A histidine, the only one in the site, sits among the strands of the target, a DUF4783 domain-containing protein from Bacteroidota. The binder is a 117-residue nanobody, numbered sequentially along its chain. Every structure and binding effect here, however plausible, is computed rather than measured.

Target sequence: MKTRLIISTIIISFSISLHAQDSDQVMSQIKAAIKSMNASALASHFSDRIDLETPGIDGSYSKNQAEVIINDFFKKEPLKSFTINHQGSSNDGSKYMIGTYINKSDKEYRVYILIKISGDNFKINQLQFEED

Starting nanobody: EVQLVESGGGLVQTGGSLRLSCTASGSTPPFFFEGWYRQVPGTQYELVAGIFSGGRVFYEDSVKGRFTISRDNAKNTLYLQMNSLKPEDTGMYYCAGLERSRPELSWGQGTQVTVSS

Backbone model:
């Protein structure tokens, strides 16, 4: 009967720390999706409306439209390397990542990813692949 | 190496305005990102406003509509126009830039902004 009390305590302690762990986990999952050129995995983190820039495209799109656009970008610009140059946060709880996407033709794109907190969720609000 | 020098900080009343400047000197390659960071002593640097090489800007929510970031390429100078200042805007403000070939930000020395009630 003492075992049931320990389980309850562990559940409460885990719930308190879950928010910070989810933030780091979401950012890691976004990095991995880009490194694998997985548009579906990346789009699973999109907000319902996302500001998206890729070559020749700059606008506000639905999650589904943005997935199609990113999948096309990965097909046309196959990855050689992706590196995060800088990441951080703002006082409003926003997270951002700034990186470099180099395709197999050695063309470089500056990558900007803005992640907004909404309750317990982190979603991509802005994604840019800017040709240098 | 690039050198960044901030100016324009000072003491101002609530509701007042300041214009921060950050001049890059030396042989300066293009930045793909530049920003104004704020530090309250004993805390991490927080991005207040940023500008990308393509001209797209970022503002933290608390400064939207009050602060404007801009760049004068001819003067190699980054600006932060700060209007409707509040006591919570008080802090040390740093200019920072991310050069194409470097993995880390280049930082200025900082300029103090103090907003009295």
């Amino acid at each position: 009967m003492k075992t049931r009390l320990i389980i309850s305590t562990i559940i409460i302690s885990f719930s308190i720390s879950l928010h910070a762990q989810d933030s780091d986990q979401v950012m890691s999952q976004i990095k991995a999706a880009i490194k694998s050129m997985n548009a579906s995995a990346l789009a699973s983190h999109f907000s319902d409306r996302i500001d998206l820039e890729t070559p020749g495209i700059d606008g506000s799109y639905s999650k589904n439209q943005a997935e199609v656009i990113i999948n096309d970008f990965f097909k046309k610009e196959p990855l050689k390397s992706f590196t995060i140059n800088h990441q951080g946060s703002s006082n409003d709880g926003s997270k951002y990542m700034i990186g470099t996407y180099i395709n197999k033709s050695d063309k470089e794109y500056r990558v900007y990813i803005l992640i907004k907190i909404s309750g317990d969720n982190f979603k991509i609000n802005q994604l840019q692949f800017e040709e240098d | 190496e690039v050198q960044l020098v901030e100016s324009g900080g000072g003491l101002v009343q609530t509701g007042g305005s300041l214009r921060l400047s950050c001049t890059a000197s030396g042989s300066t390659p293009p930045f793909f990102f530049e920003g104004w960071y704020r530090q309250v002593p004993g805390t991490q640097y927080e991005l207040v406003a940023g500008i990308f090489s393509g001209g797209r800007v970022f503002y933290e929510d608390s400064v939207k509509g009050r602060f404007t970031i801009s760049r004068d390429n001819a003067k190699n100078t980054l600006y932060l126009q700060m209007n409707s200042l509040k006591p919570e805007d008080t802090g040390m403000y740093y200019c920072a830039g991310l050069e194409r070939s470097r993995p880390e930000l280049s930082w200025g020395q900082g300029t103090q902004v103090t907003v009295s009630s």

Swaps always refer to the binder, and each candidate is compared with the parent sequence, the best design so far.

It seems that Leu105Gln, in CDR3, is unfavorable to predicted binding. A hydrophobic side chain turns polar, but neither version docks reliably, so contacts offer no explanation.

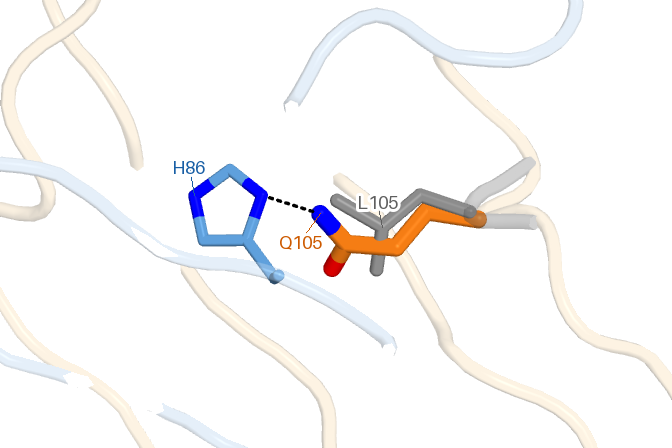
Leu105Gln near target His86, with the old binder overlaid on the new pose, the old side chain gray, the new orange and target residues blue. Dashes in these pictures mark polar contacts in a single prediction; the description keeps to bonds found in a majority of the models.

Predicted binding after Phe32Trp+Ser53His+Leu98Ser is about the same. The swaps touch all three CDRs, yet the placement stays uncertain and the parent sequence stands.

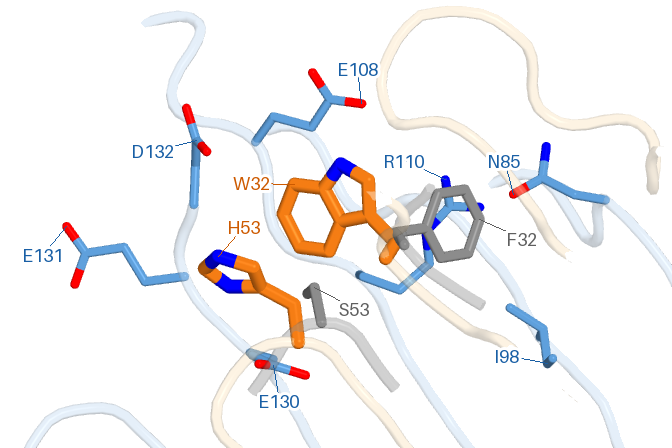
Phe32Trp and Ser53His with target Ile98, Arg110 and Glu130.

Grafting Arg56His+Pro103Asp onto the parent sequence loosens its modelled grip. CDR2 loses a positive charge and CDR3 gains a negative one, with no trustworthy pose to interpret.

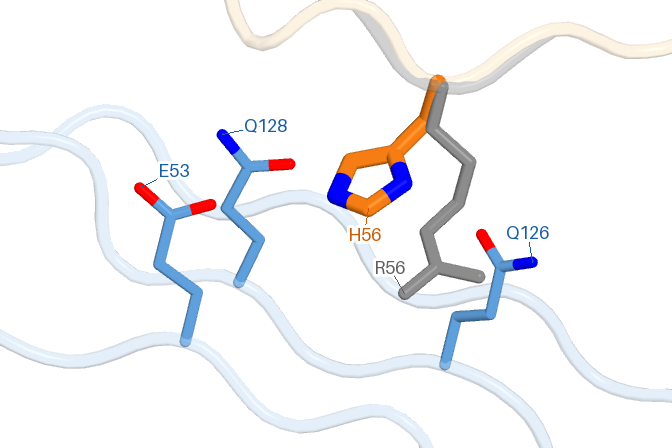
Arg56His near target Glu53, Gln126 and Gln128, with the old binder overlaid on the new pose.

The Phe52Leu+Phe58Asn variant far outperforms the parent sequence in predicted binding, and both CDR2 swaps are kept. A definite pose emerges: Leu52 rests against target Tyr112, while Asn58 meets target Leu114 and hydrogen-bonds to target Lys116. Smaller side chains may let the loop settle against these strands, though neither swap is tested alone.

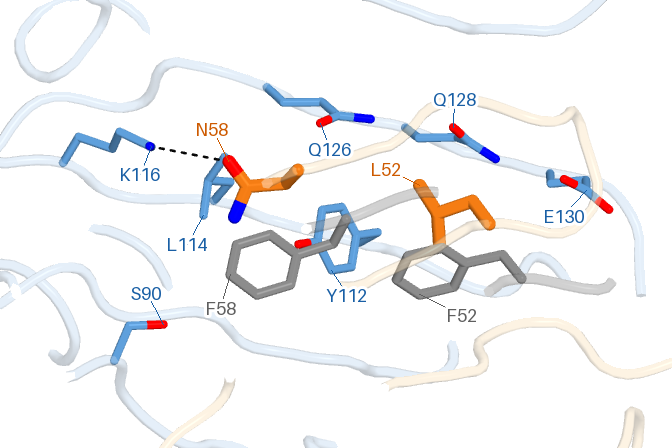
Phe58Asn and Phe52Leu with target Tyr112, Leu114 and Lys116.

Modelled binding under Pro103Asn is improved, and the swap is carried forward. Proline only grazes target Asn85, whereas asparagine lies against it and forms a hydrogen bond, the likely source of the gain. At target Arg110, the binder gains a backbone hydrogen bond from Arg100 and loses a contact from Leu98.

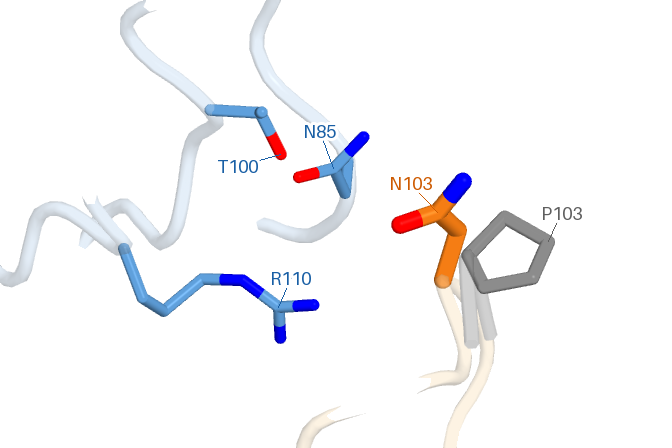
Pro103Asn with target Asn85, Thr100 and Arg110.

After Phe32Tyr+Arg56Lys, the binder is expected to show a large loss in affinity. In CDR1, Phe32 covers target Ile98, Arg110, Val111, Tyr112 and Glu130; tyrosine hydrogen-bonds to target Asn85 but abandons the last three. Lys56 keeps the salt bridge to target Asp58, trading target Asp51 for Glu53. Either rearrangement could be costly.

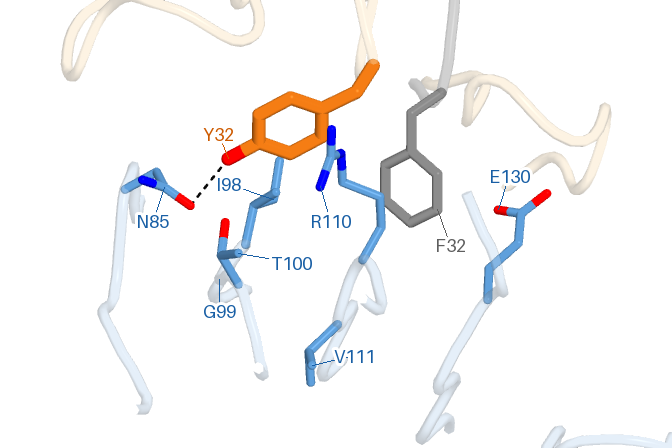
Phe32Tyr with target Asn85, Ile98, Arg110 and Val111.

It seems that Leu98Thr is strongly unfavorable to predicted binding. The CDR3 leucine leans on target Ile98, and with threonine the pose becomes unreliable. A short, polar side chain probably cannot maintain that hydrophobic contact.

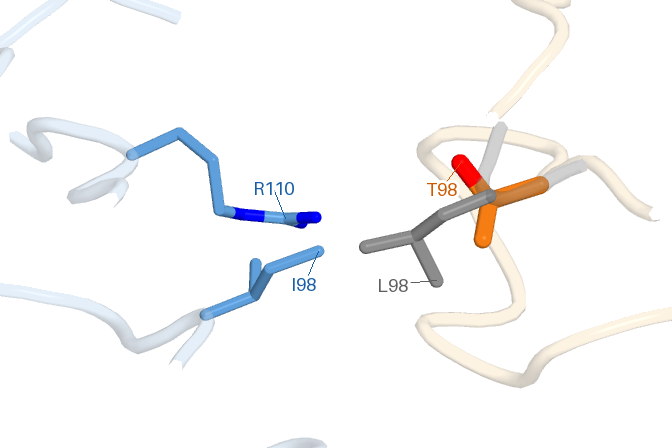
Leu98Thr, overlaid on the earlier pose, with target Ile98 and Arg110.

Predicted binding after Leu98Arg+Asn103His is much weaker. The parent's contacts with target Ile98 and Asn85 give way to an uncertain placement. A charge beside isoleucine seems a poor fit, but the histidine may share the blame.

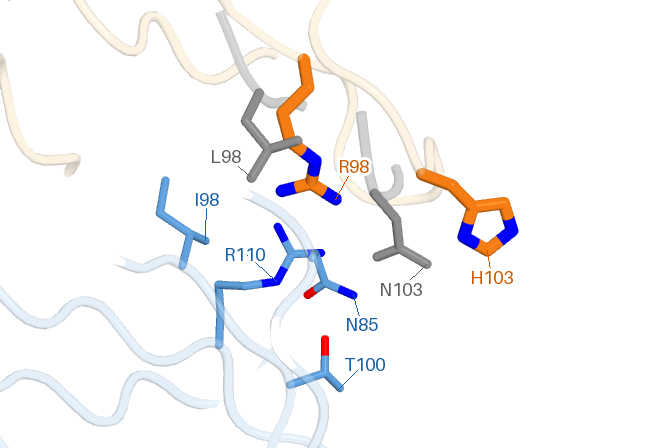
Asn103His and Leu98Arg, overlaid on the earlier pose, with target Asn85, Ile98 and Arg110.

Grafting Gly54Arg+Arg100Phe onto the parent sequence improves its modelled grip, and both swaps stay. Gly54 has no lasting partner, while arginine reaches target Glu53 and Glu130, forming a salt bridge with Glu53. Phe100 gives up a salt bridge to target Glu130 but keeps the backbone hydrogen bond to target Arg110 and lies against Arg110, Glu130 and Asp132. Both the new charge pair and the broad ring may contribute.

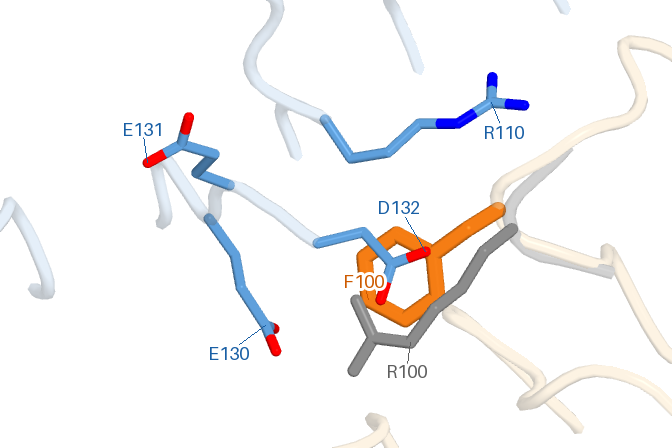
Arg100Phe with target Arg110, Glu130 and Asp132.

The Leu105Met variant parallels the parent sequence in predicted binding and is set aside. Both flexible methionine and branched leucine touch target His86. Elsewhere, binder Arg54 gains a salt bridge to target Glu130 while binder Asp61 loses one to target Lys116.

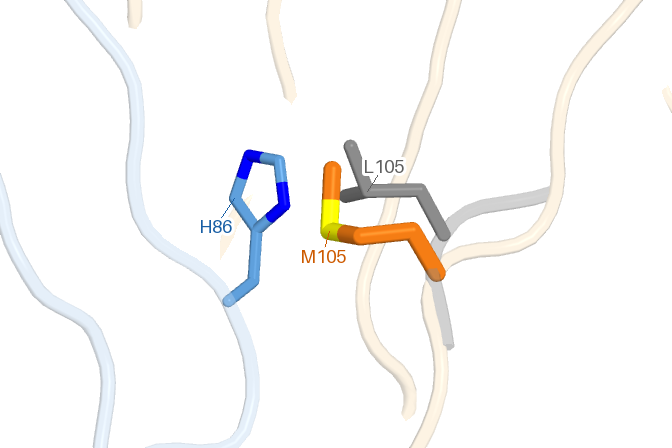
Leu105Met with target His86.

Modelled binding under Ser53Gly+Phe100Glu is severely impaired. Glycine loses the serine's hydrogen bond to target Glu130. Glu100 pairs with target Arg110 but sacrifices the ring's packing and approaches the like charge of target Asp132. Binder Phe32 and Phe33 also leave target Tyr112, so one new salt bridge apparently cannot cover the losses.

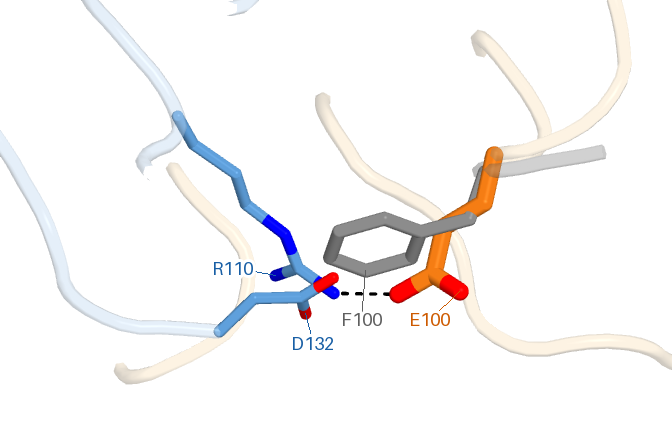
Phe100Glu with target Arg110 and Asp132, with the old binder overlaid on the new pose.

After Phe33Leu+Arg102Leu, the binder is expected to lose much of its affinity. In the parent, Phe33 spans target Ile98 and Tyr112, and the backbone of Arg102 hydrogen-bonds to target Arg110. The candidate has no dependable pose, leaving the two effects inseparable.

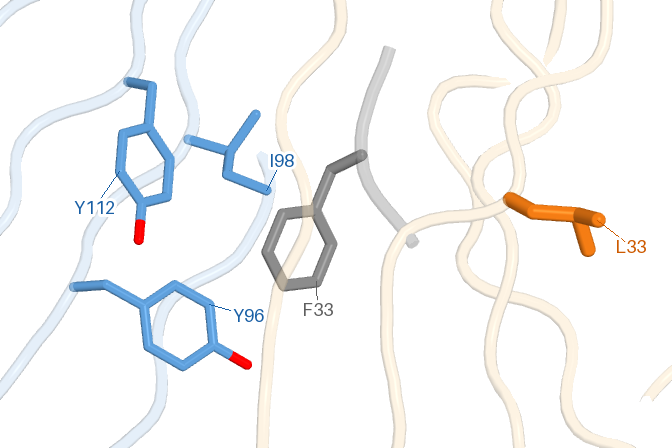
Phe33Leu, overlaid on the earlier pose, with target Tyr96, Ile98 and Tyr112.

It seems that Phe32Ile+Phe100Leu is very unfavorable to predicted binding. Both parent rings contact target Arg110 and Glu130, and without them the docking is uncertain. Since the replacements remain hydrophobic, ring size or flatness may matter.

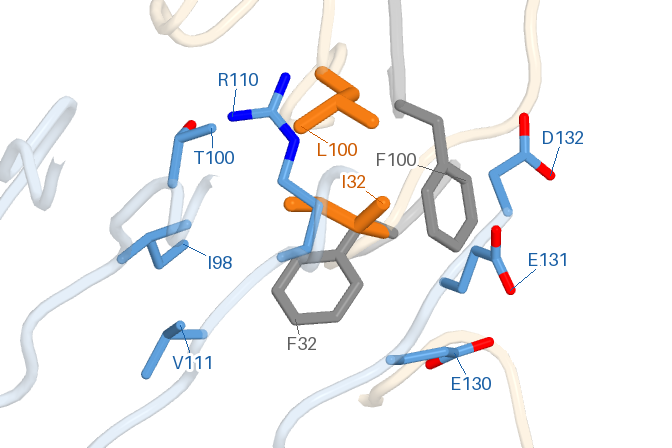
Phe32Ile and Phe100Leu, overlaid on the earlier pose, with target Ile98, Arg110 and Glu130.

Predicted binding after Thr28Ile+Leu98Phe+Leu105Met is stronger, and all three swaps are adopted. Phe98 extends the leucine's contact with target Ile98 to Asn85 and His86. Position 28 stays clear of the target and Met105, neutral alone, still meets His86, making the ring the likeliest contributor, though it is not isolated. Binder Phe33 also reaches target Tyr96, and framework Glu46 gains hydrogen bonds to target Ser89 and the Ser90 backbone.

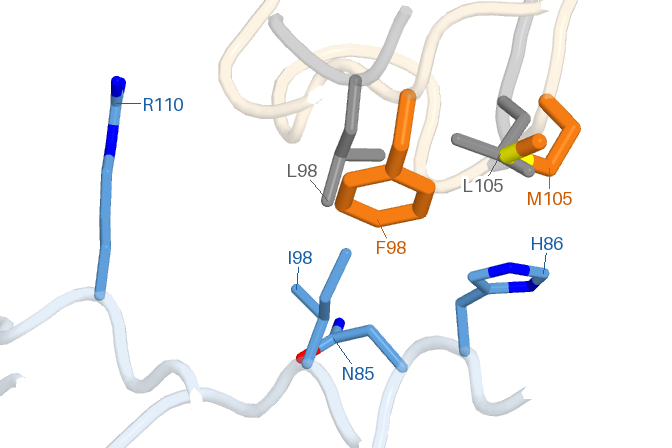
Leu98Phe and Leu105Met with target Asn85, His86 and Ile98.

Grafting Phe32Leu+Asn58Asp onto the parent sequence loosens its modelled grip. Binder Asp58 turns the hydrogen bond with target Lys116 into a salt bridge, but Leu32 retains only target Arg110 and Glu130, losing Ile98 and Tyr112. Binder Glu46 also drops its hydrogen bonds. The lost packing may outweigh the charge pair.

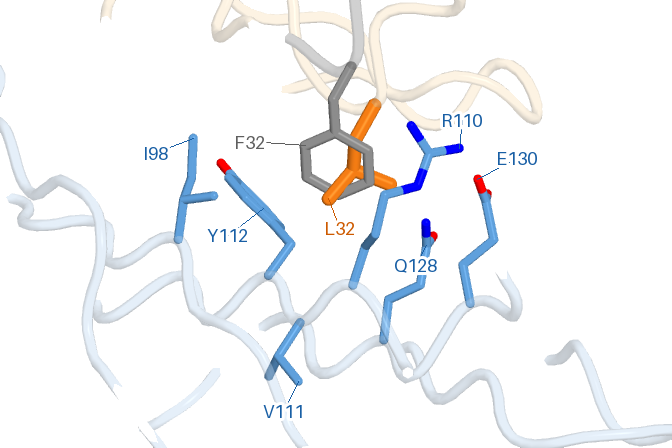
Phe32Leu with target Ile98, Arg110, Tyr112 and Glu130.

The Phe33Leu+Asn58Asp+Tyr59Trp variant underperforms the parent sequence in predicted binding. Leu33 keeps target Tyr96 and Ile98 but loses Tyr112. Binder Asp58 now hydrogen-bonds to Tyr112 instead of target Lys116, while Trp59 preserves the backbone bond to Lys116. Thinner aromatic packing is a plausible cause, although Asn58Asp appears in both this loss and the previous one.

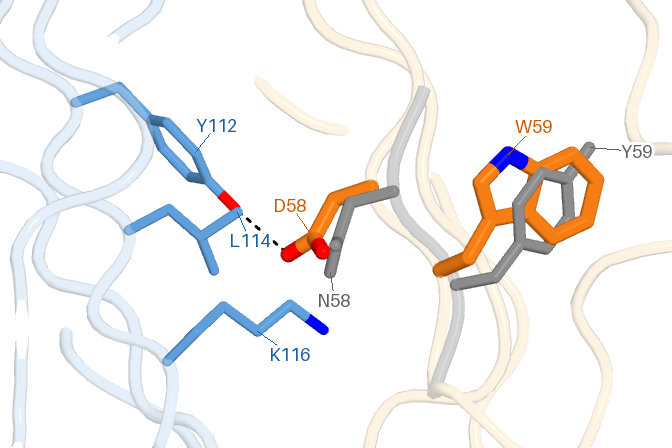
Asn58Asp and Tyr59Trp with target Tyr112, Leu114 and Lys116.

The best design overall carries Thr28Ile+Phe52Leu+Gly54Arg+Phe58Asn+Leu98Phe+Arg100Phe+Pro103Asn+Leu105Met. Its predicted binding is far better than that of the start, with a confidently modelled interface.

Final nanobody: EVQLVESGGGLVQTGGSLRLSCTASGSIPPFFFEGWYRQVPGTQYELVAGILSRGRVNYEDSVKGRFTISRDNAKNTLYLQMNSLKPEDTGMYYCAGFEFSRNEMSWGQGTQVTVSS

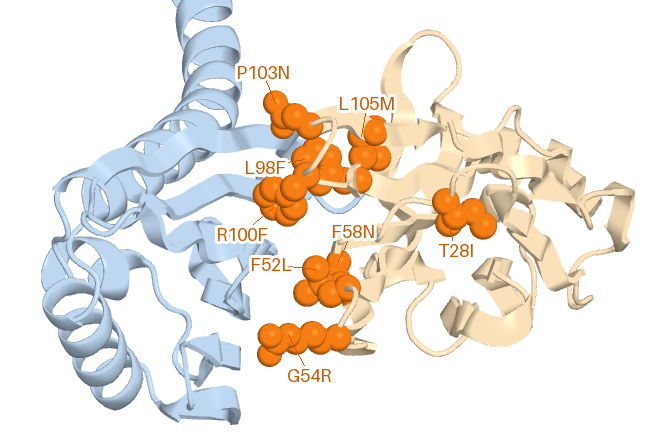
The final complex, with the target pale blue, the binder pale orange and side chains that differ from the start as orange spheres.

The predictions favor broad hydrophobic cover over this target's strands. Phenylalanines at binder positions 32, 33, 98 and 100 all meet target Ile98 and between them reach Tyr96, Arg110 and Tyr112, helped by Leu52 on Tyr112. Binder position 105 accepts leucine or methionine against target His86.

Around that core, the models favor arginines at binder positions 54 and 56 facing target Glu53, Asp51 and Asp58, and asparagines at 58 and 103 for hydrogen bonds to target Lys116 and Asn85. Framework Tyr37, Glu46, Leu47, Glu60 and Asp61 add contacts with target Tyr96, the Ser89 to Asp92 stretch and Lys116.

The clearest thing to avoid is a small polar residue such as threonine at binder position 98. On evidence from combined swaps, the predictions also disfavor replacing the rings at 32, 33 or 100, placing an acid near target Asp132, and trading packing for an extra salt bridge.